# Mutating a nanobody against a heavy-metal-associated domain

The target is a heavy-metal-associated domain-containing protein from Thermotogota.

Target sequence: MADQSEVKVPDMSCNHCVKRISNALKEGGIETFHIDLEKKEVRVNTTQLREVLHILEKIDYPGSVSK

Starting nanobody, numbered sequentially rather than by an antibody scheme: QVQLVESGGGLVQAGGSLRLSCAVSGRTSLTYAVGWFRQAPGKEREFVATIRVLTGRTLYADSVKGRFTISRDTAKNMVFLQMNSLKIEDTALYYCAVLLQASRKWRTSEKDYDYWGQGTQVTVSS

All structures and binding effects here are computed rather than measured, and the predictions may be mistaken.

## 1. Positions 30 and 32

With aspartate in place of the binder's Leu30 and tryptophan in place of Tyr32, both in CDR1, the modelled interaction gets far weaker. Originally, Leu30 rests on target Val65, while Tyr32 hydrogen-bonds to target Glu57 and lies against Pro62. The variant has no reliable pose, and the effects of the two mutations cannot be separated here.

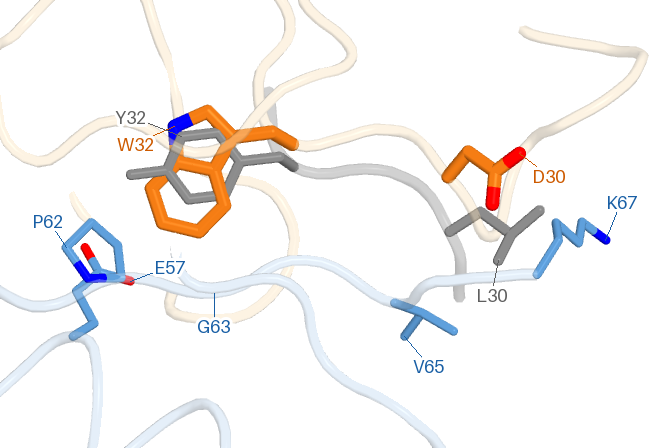
Binder Trp32 and Asp30 near target Glu57, Pro62 and Val65, with old side chains gray, new ones orange and target residues blue. These views use one predicted model apiece and draw its polar contacts as dashes; the description keeps to bonds found in a majority of the models.

## 2. Positions 54 and 100

Glycine in place of the binder's Leu54 (CDR2), with tyrosine in place of Leu100 (CDR3), comes out far behind the starting design in the prediction. Leu54 covers Leu53 and His54 on a target helix, whereas Leu100 only grazes target Ser64. Glycine removes that nonpolar cover and tyrosine adds bulk. Either could explain why the variant cannot be placed with confidence.

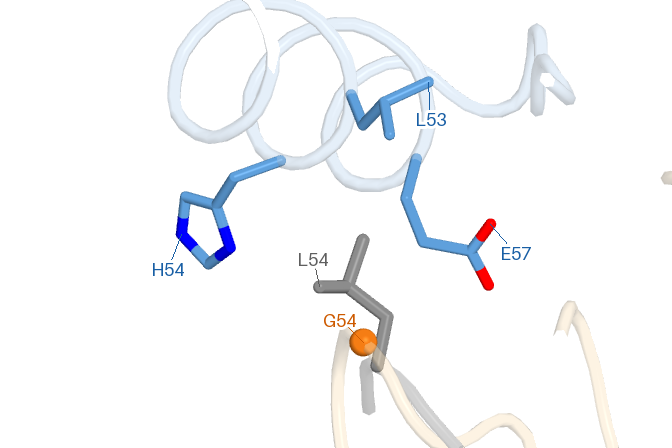
Glycine in place of binder Leu54, beside target Leu53, His54 and Glu57.

## 3. Positions 52 and 55

This variant puts glutamate in place of Arg52 and tyrosine in place of Thr55 in the binder's CDR2, and predicted binding falls sharply. Both original residues meet target Glu57, the threonine closely and the arginine marginally. No dependable pose emerges. Repulsion between the glutamates and crowding by the ring are both plausible causes.

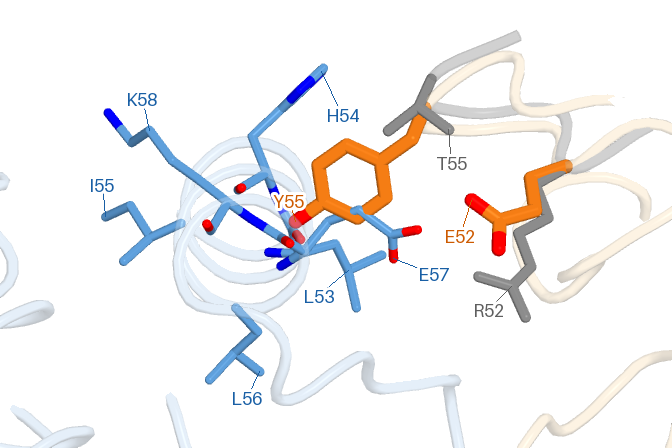
Binder Tyr55 and Glu52, laid onto the earlier pose beside target Leu53 through Lys58.

## 4. Positions 55 and 103

Valine in place of the binder's Thr55, with threonine in place of Ser103 in CDR3, leaves the prediction essentially level. Valine resembles threonine in shape and still leans on target Glu57, while position 103 still skims target Asp11 and Pro62. Binder Tyr32 gains packing against target Glu57, and binder Arg104 loses its packing against Pro62. Neither mutation is kept.

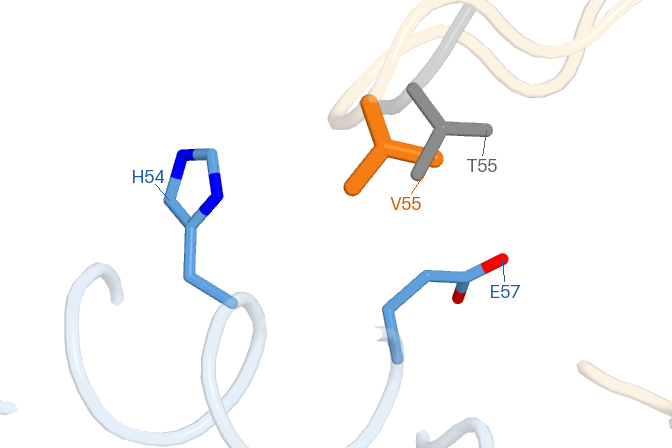
Valine in place of binder Thr55, near target His54 and Glu57.

## 5. Position 102

Proline in place of Ala102, in the binder's CDR3, makes the modelled interaction much weaker. Alanine fits against target Pro62, Gly63 and Ser64, with a backbone hydrogen bond to Ser64. Proline restricts the backbone and lacks an amide hydrogen, so it may disrupt this pairing, though the variant's pose is too uncertain to tell.

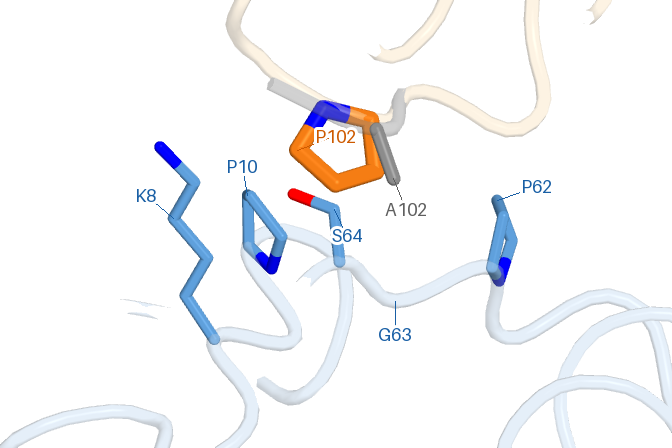
Proline in place of binder Ala102, with target Pro10, Pro62, Gly63 and Ser64.

## 6. Position 32

On its own, tryptophan in place of the binder's Tyr32 falls far behind in the prediction. No trustworthy pose results, so this mutation is damaging even without the Asp30 of variant 1. Tryptophan is aromatic but larger, and it lacks the hydroxyl that probably suits tyrosine to target Glu57.

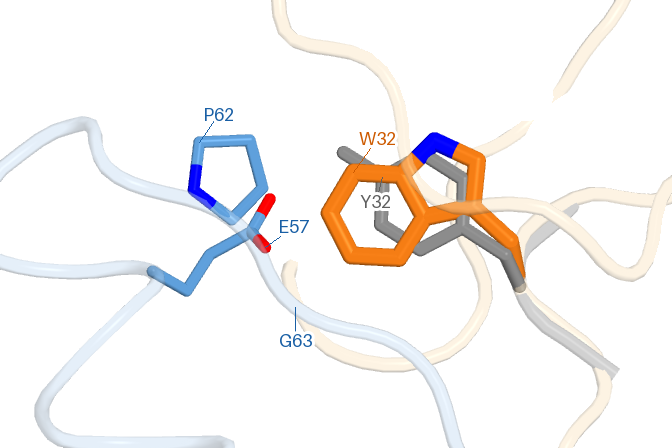
Tryptophan in place of binder Tyr32, laid onto the earlier pose near target Glu57, Pro62 and Gly63.

## 7. Position 54

With tryptophan in place of the binder's Leu54, predicted binding is about unchanged. The new residue keeps the contact with target Leu53, reaches Arg50, and trades packing on His54 for a backbone hydrogen bond to it. This spot seems to accept different large nonpolar side chains. The starting sequence remains the best design so far.

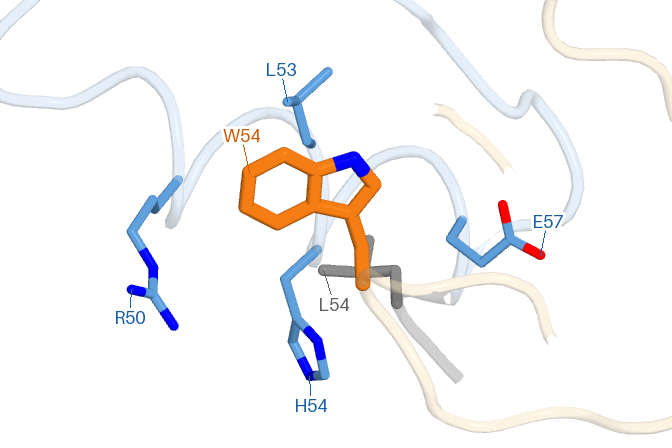
Tryptophan in place of binder Leu54, beside target Arg50, Leu53 and His54.

## 8. Position 104

Isoleucine in place of Arg104, in the binder's CDR3, greatly weakens the modelled interaction. Arginine lies along target Asp11, Asp60, Tyr61 and Pro62. It forms a salt bridge with Asp60 and a hydrogen bond to that residue's backbone, while its own backbone bonds to Asp11. Isoleucine has neither the reach nor the charge for this acidic patch, which probably explains why no convincing pose is found.

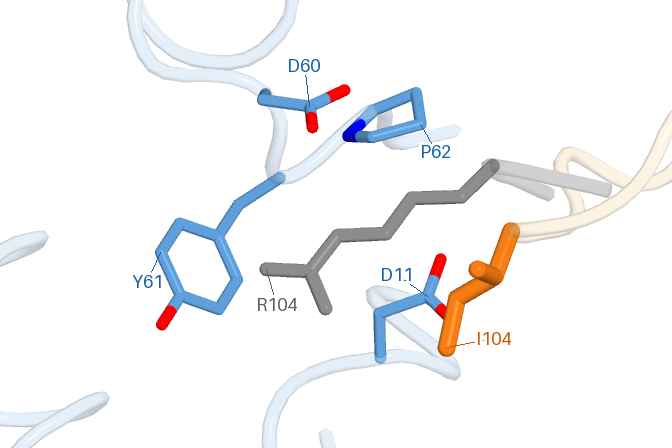
Isoleucine in place of binder Arg104, laid onto the earlier pose among target Asp11, Asp60, Tyr61 and Pro62.

## 9. Position 32

Asparagine in place of the binder's Tyr32 puts the variant far behind in the prediction. Its placement on the target is unreliable. Asparagine can form hydrogen bonds but is probably too short to span target Glu57 and Pro62. Together with the tryptophan result, this suggests that the site favors tyrosine's combination of ring and hydroxyl.

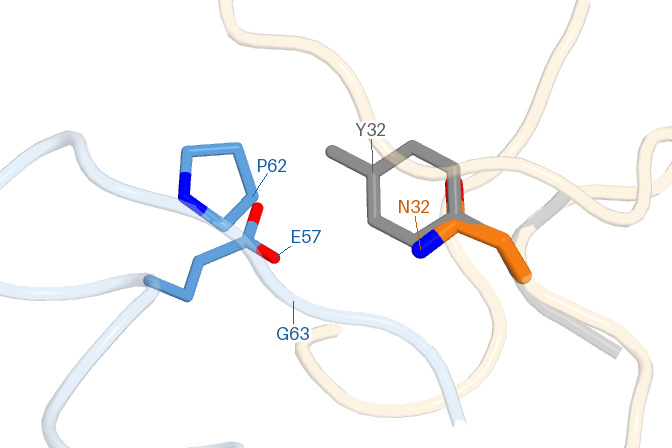
Asparagine in place of binder Tyr32, near target Glu57, Pro62 and Gly63.

## 10. Positions 55 and 107

With serine in place of the binder's Thr55 and alanine in place of Arg107 in CDR3, the modelled interaction gets stronger. Serine stays against target Glu57 and adds a hydrogen bond, a natural pairing of hydroxyl and carboxylate. Binder Tyr32 also gains packing on Glu57. Position 107 has no lasting target contact before or after, so serine offers the more visible explanation, but neither mutation is tested alone. Both are carried forward in the best design so far.

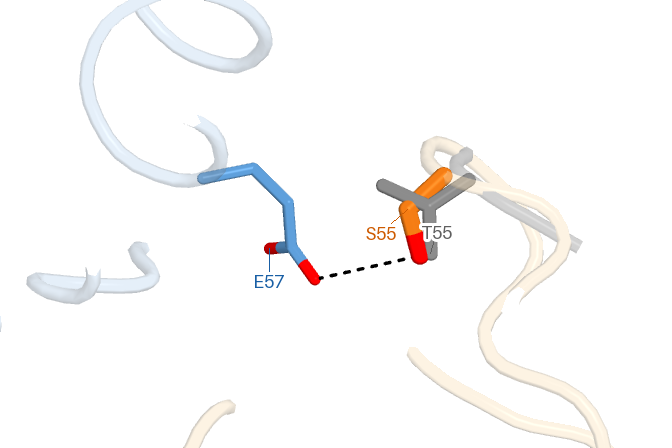
Serine in place of binder Thr55, beside target Glu57.

## 11. Position 29

Aspartate in place of Ser29, in the binder's CDR1, comes out ahead of the best design so far in the prediction. Serine makes no consistent target contact, and aspartate only brushes target Val65. Elsewhere, binder Leu54 now rests against target Glu57. These small changes do not clearly explain the gain. Asp29 is kept.

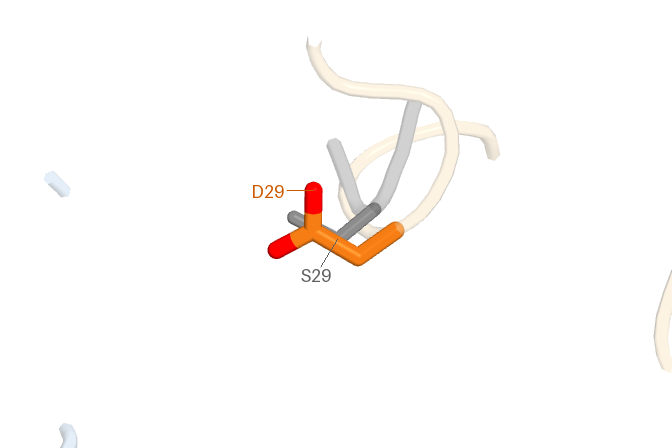
Aspartate in place of binder Ser29, with no target residue close enough to draw.

## 12. Position 114

Alanine in place of Asp114, in the binder's CDR3, strengthens predicted binding further. Neither residue steadily touches the target, so the contacts give no explanation. Removing a negative charge might help against an acidic site, or might alter the loop's shape, but both ideas are speculative. Ala114 joins Asp29, Ser55 and Ala107 in the best design so far.

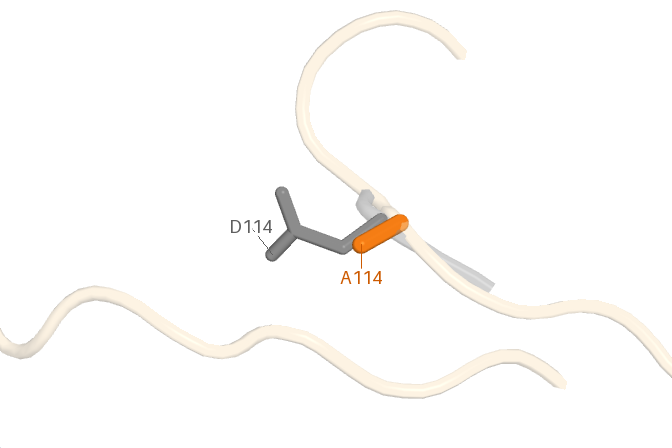
Alanine in place of binder Asp114, with no target residue near enough to show.

## 13. Position 102

With methionine in place of the binder's Ala102, the modelled interaction becomes far weaker. The backbone hydrogen bond to target Ser64 survives, as do contacts with Pro62 and Gly63, but packing on Ser64 gives way to packing on Pro10. Binder Leu54 also loses touch with target Glu57. The longer side chain may keep the loop from seating closely.

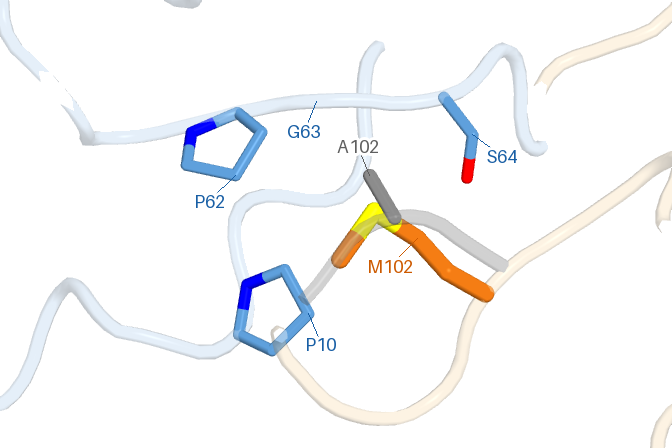
Methionine in place of binder Ala102, with target Pro10, Pro62, Gly63 and Ser64.

## 14. Position 55

Arginine in place of the binder's Ser55 trails the best design so far by a wide margin in the prediction. The pose shifts: position 55 leaves target Glu57 for Asp11, Asp60 and Tyr61, forming a salt bridge with Asp11 and a hydrogen bond to the Asp60 backbone. Binder Tyr32 loses its hydrogen bond and packing with Glu57, and binder Arg104 comes off Tyr61. The new bonds apparently cannot repay the disruption of the existing interface.

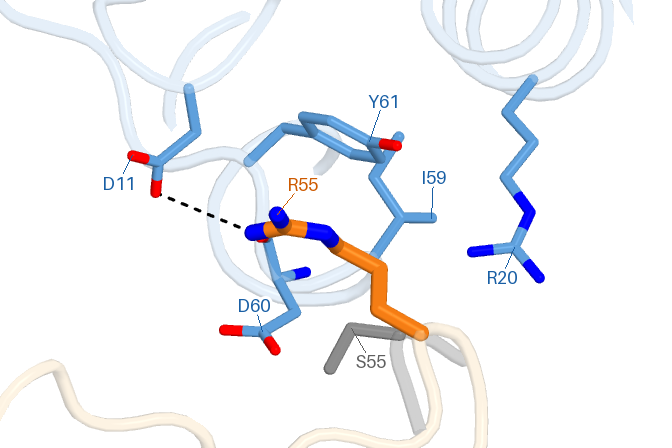
Arginine in place of binder Ser55 near target Asp11, Asp60 and Tyr61, with the old binder laid onto the new pose.

## 15. Position 104

Threonine in place of the binder's Arg104 brings a large drop in predicted binding. It keeps the backbone bond to target Asp11, adds another hydrogen bond there, and still touches Asp60 and Pro62. However, the salt bridge and hydrogen bond to Asp60 vanish, along with the Tyr61 contact and binder Leu54's packing on target Glu57. A short polar residue seems a poor substitute for a long, charged one.

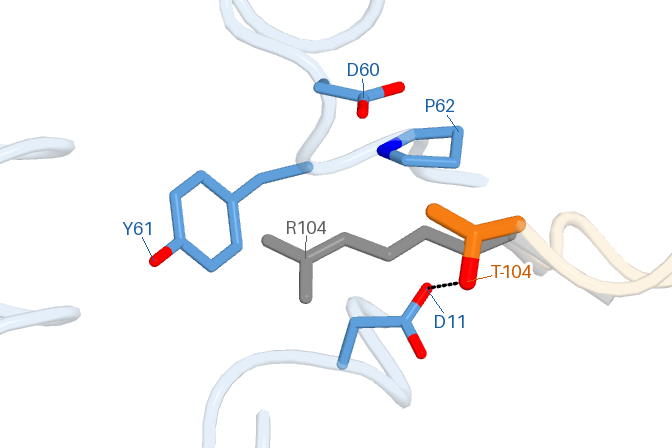
Threonine in place of binder Arg104, among target Asp11, Asp60, Tyr61 and Pro62.

## 16. Position 104

The variant with valine in place of the binder's Arg104 comes out far behind in the prediction. Valine holds no stable contact with the target. The binder's Arg57 picks up a salt bridge to target Asp60 without making up the loss, which suggests that Arg104 contributes through its fit as well as its charge.

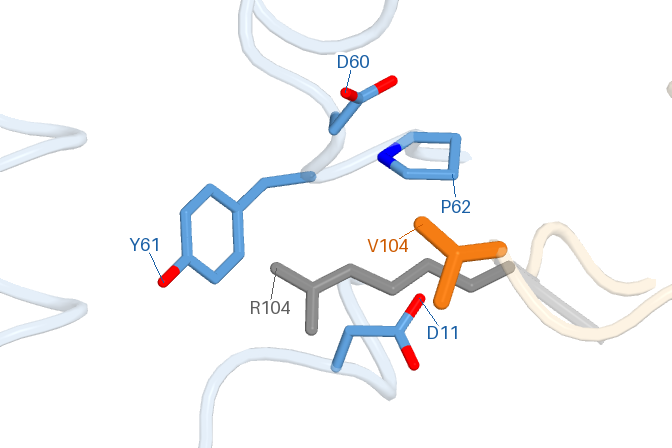
Valine in place of binder Arg104, with target Asp11, Asp60, Tyr61 and Pro62.

## 17. Position 102

Proline in place of the binder's Ala102, now made on the best design so far, weakens the modelled interaction. This time there is a pose to inspect: proline keeps alanine's packing partners and adds target Lys8 and Pro10, but loses the backbone hydrogen bond to Ser64. Binder Arg104 gains a hydrogen bond to target Tyr61, while target Glu57 loses its bond to binder Ser55 and its contact with Leu54. Broader packing apparently does not offset these losses.

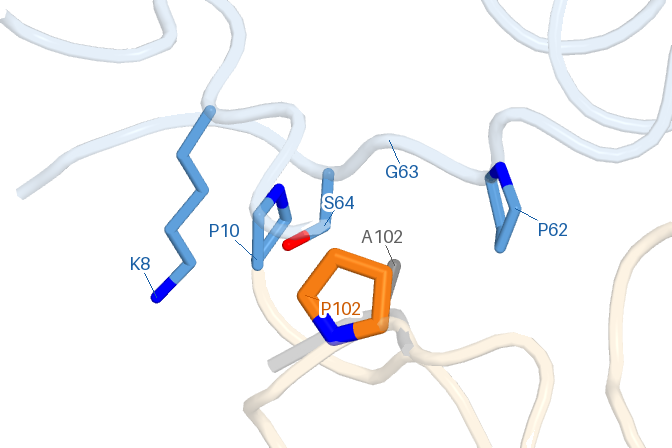
Proline in place of binder Ala102, near target Lys8, Pro10, Pro62 and Ser64.

## 18. Position 102

Leucine in place of the binder's Ala102 comes out behind in the prediction. It retains the backbone bond to target Ser64 but packs only against Pro62. Binder Tyr32 leaves target Glu57 for Ser64 and the Val65 backbone, binder Leu30 loses Val65, and binder Arg52 forms a salt bridge with Glu57. As with methionine, extra bulk seems to disturb contacts well beyond the mutation.

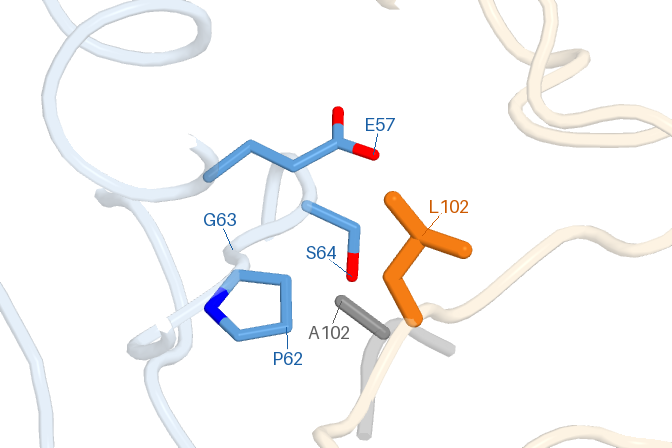
Leucine in place of binder Ala102, with target Glu57, Pro62, Gly63 and Ser64.

## The final design and what the predictions favor

The best design overall is variant 12, with aspartate in place of Ser29, serine in place of Thr55, and alanine in place of both Arg107 and Asp114. It comes out far ahead of the starting nanobody in the prediction, with a confidently modelled interface.

Final sequence: QVQLVESGGGLVQAGGSLRLSCAVSGRTDLTYAVGWFRQAPGKEREFVATIRVLSGRTLYADSVKGRFTISRDTAKNMVFLQMNSLKIEDTALYYCAVLLQASRKWATSEKDYAYWGQGTQVTVSS

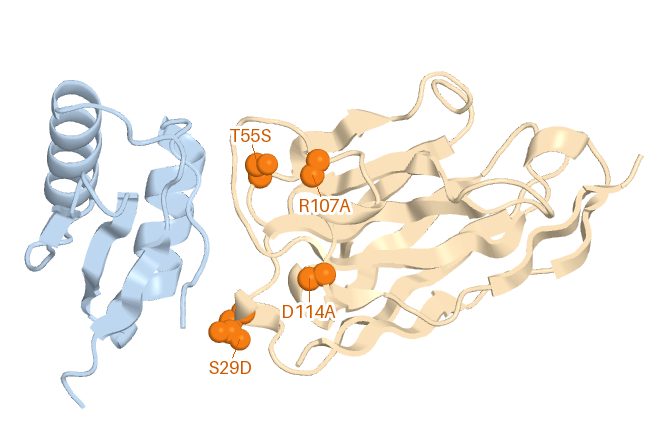
The final complex, with the target pale blue, the binder pale orange and the side chains that differ from the start as orange spheres.

In the binder's CDR3, the predictions favor arginine at 104, reaching into the target's acidic Asp11 and Asp60 patch, and a small alanine at 102, against target Pro62 to Ser64. The backbones of binder Ala102 and Leu100 both hydrogen-bond to Ser64. Around target Glu57, the favored binder residues carry hydroxyls: tyrosine at 32 and a compact serine at 55, although serine's gain is seen only alongside Ala107. Nonpolar residues complete the interface, with binder Leu30 on target Val65 and leucine or tryptophan at binder position 54 on the target helix. Binder Asp29 and Ala114 also help, for reasons the contacts leave open.

The predictions argue against replacing the binder's Tyr32 or Arg104, putting proline or a bulky residue at 102, or putting arginine at 55. Added contacts are best avoided when they come at the cost of the hydrogen bonds to target Glu57, Asp60 and Ser64.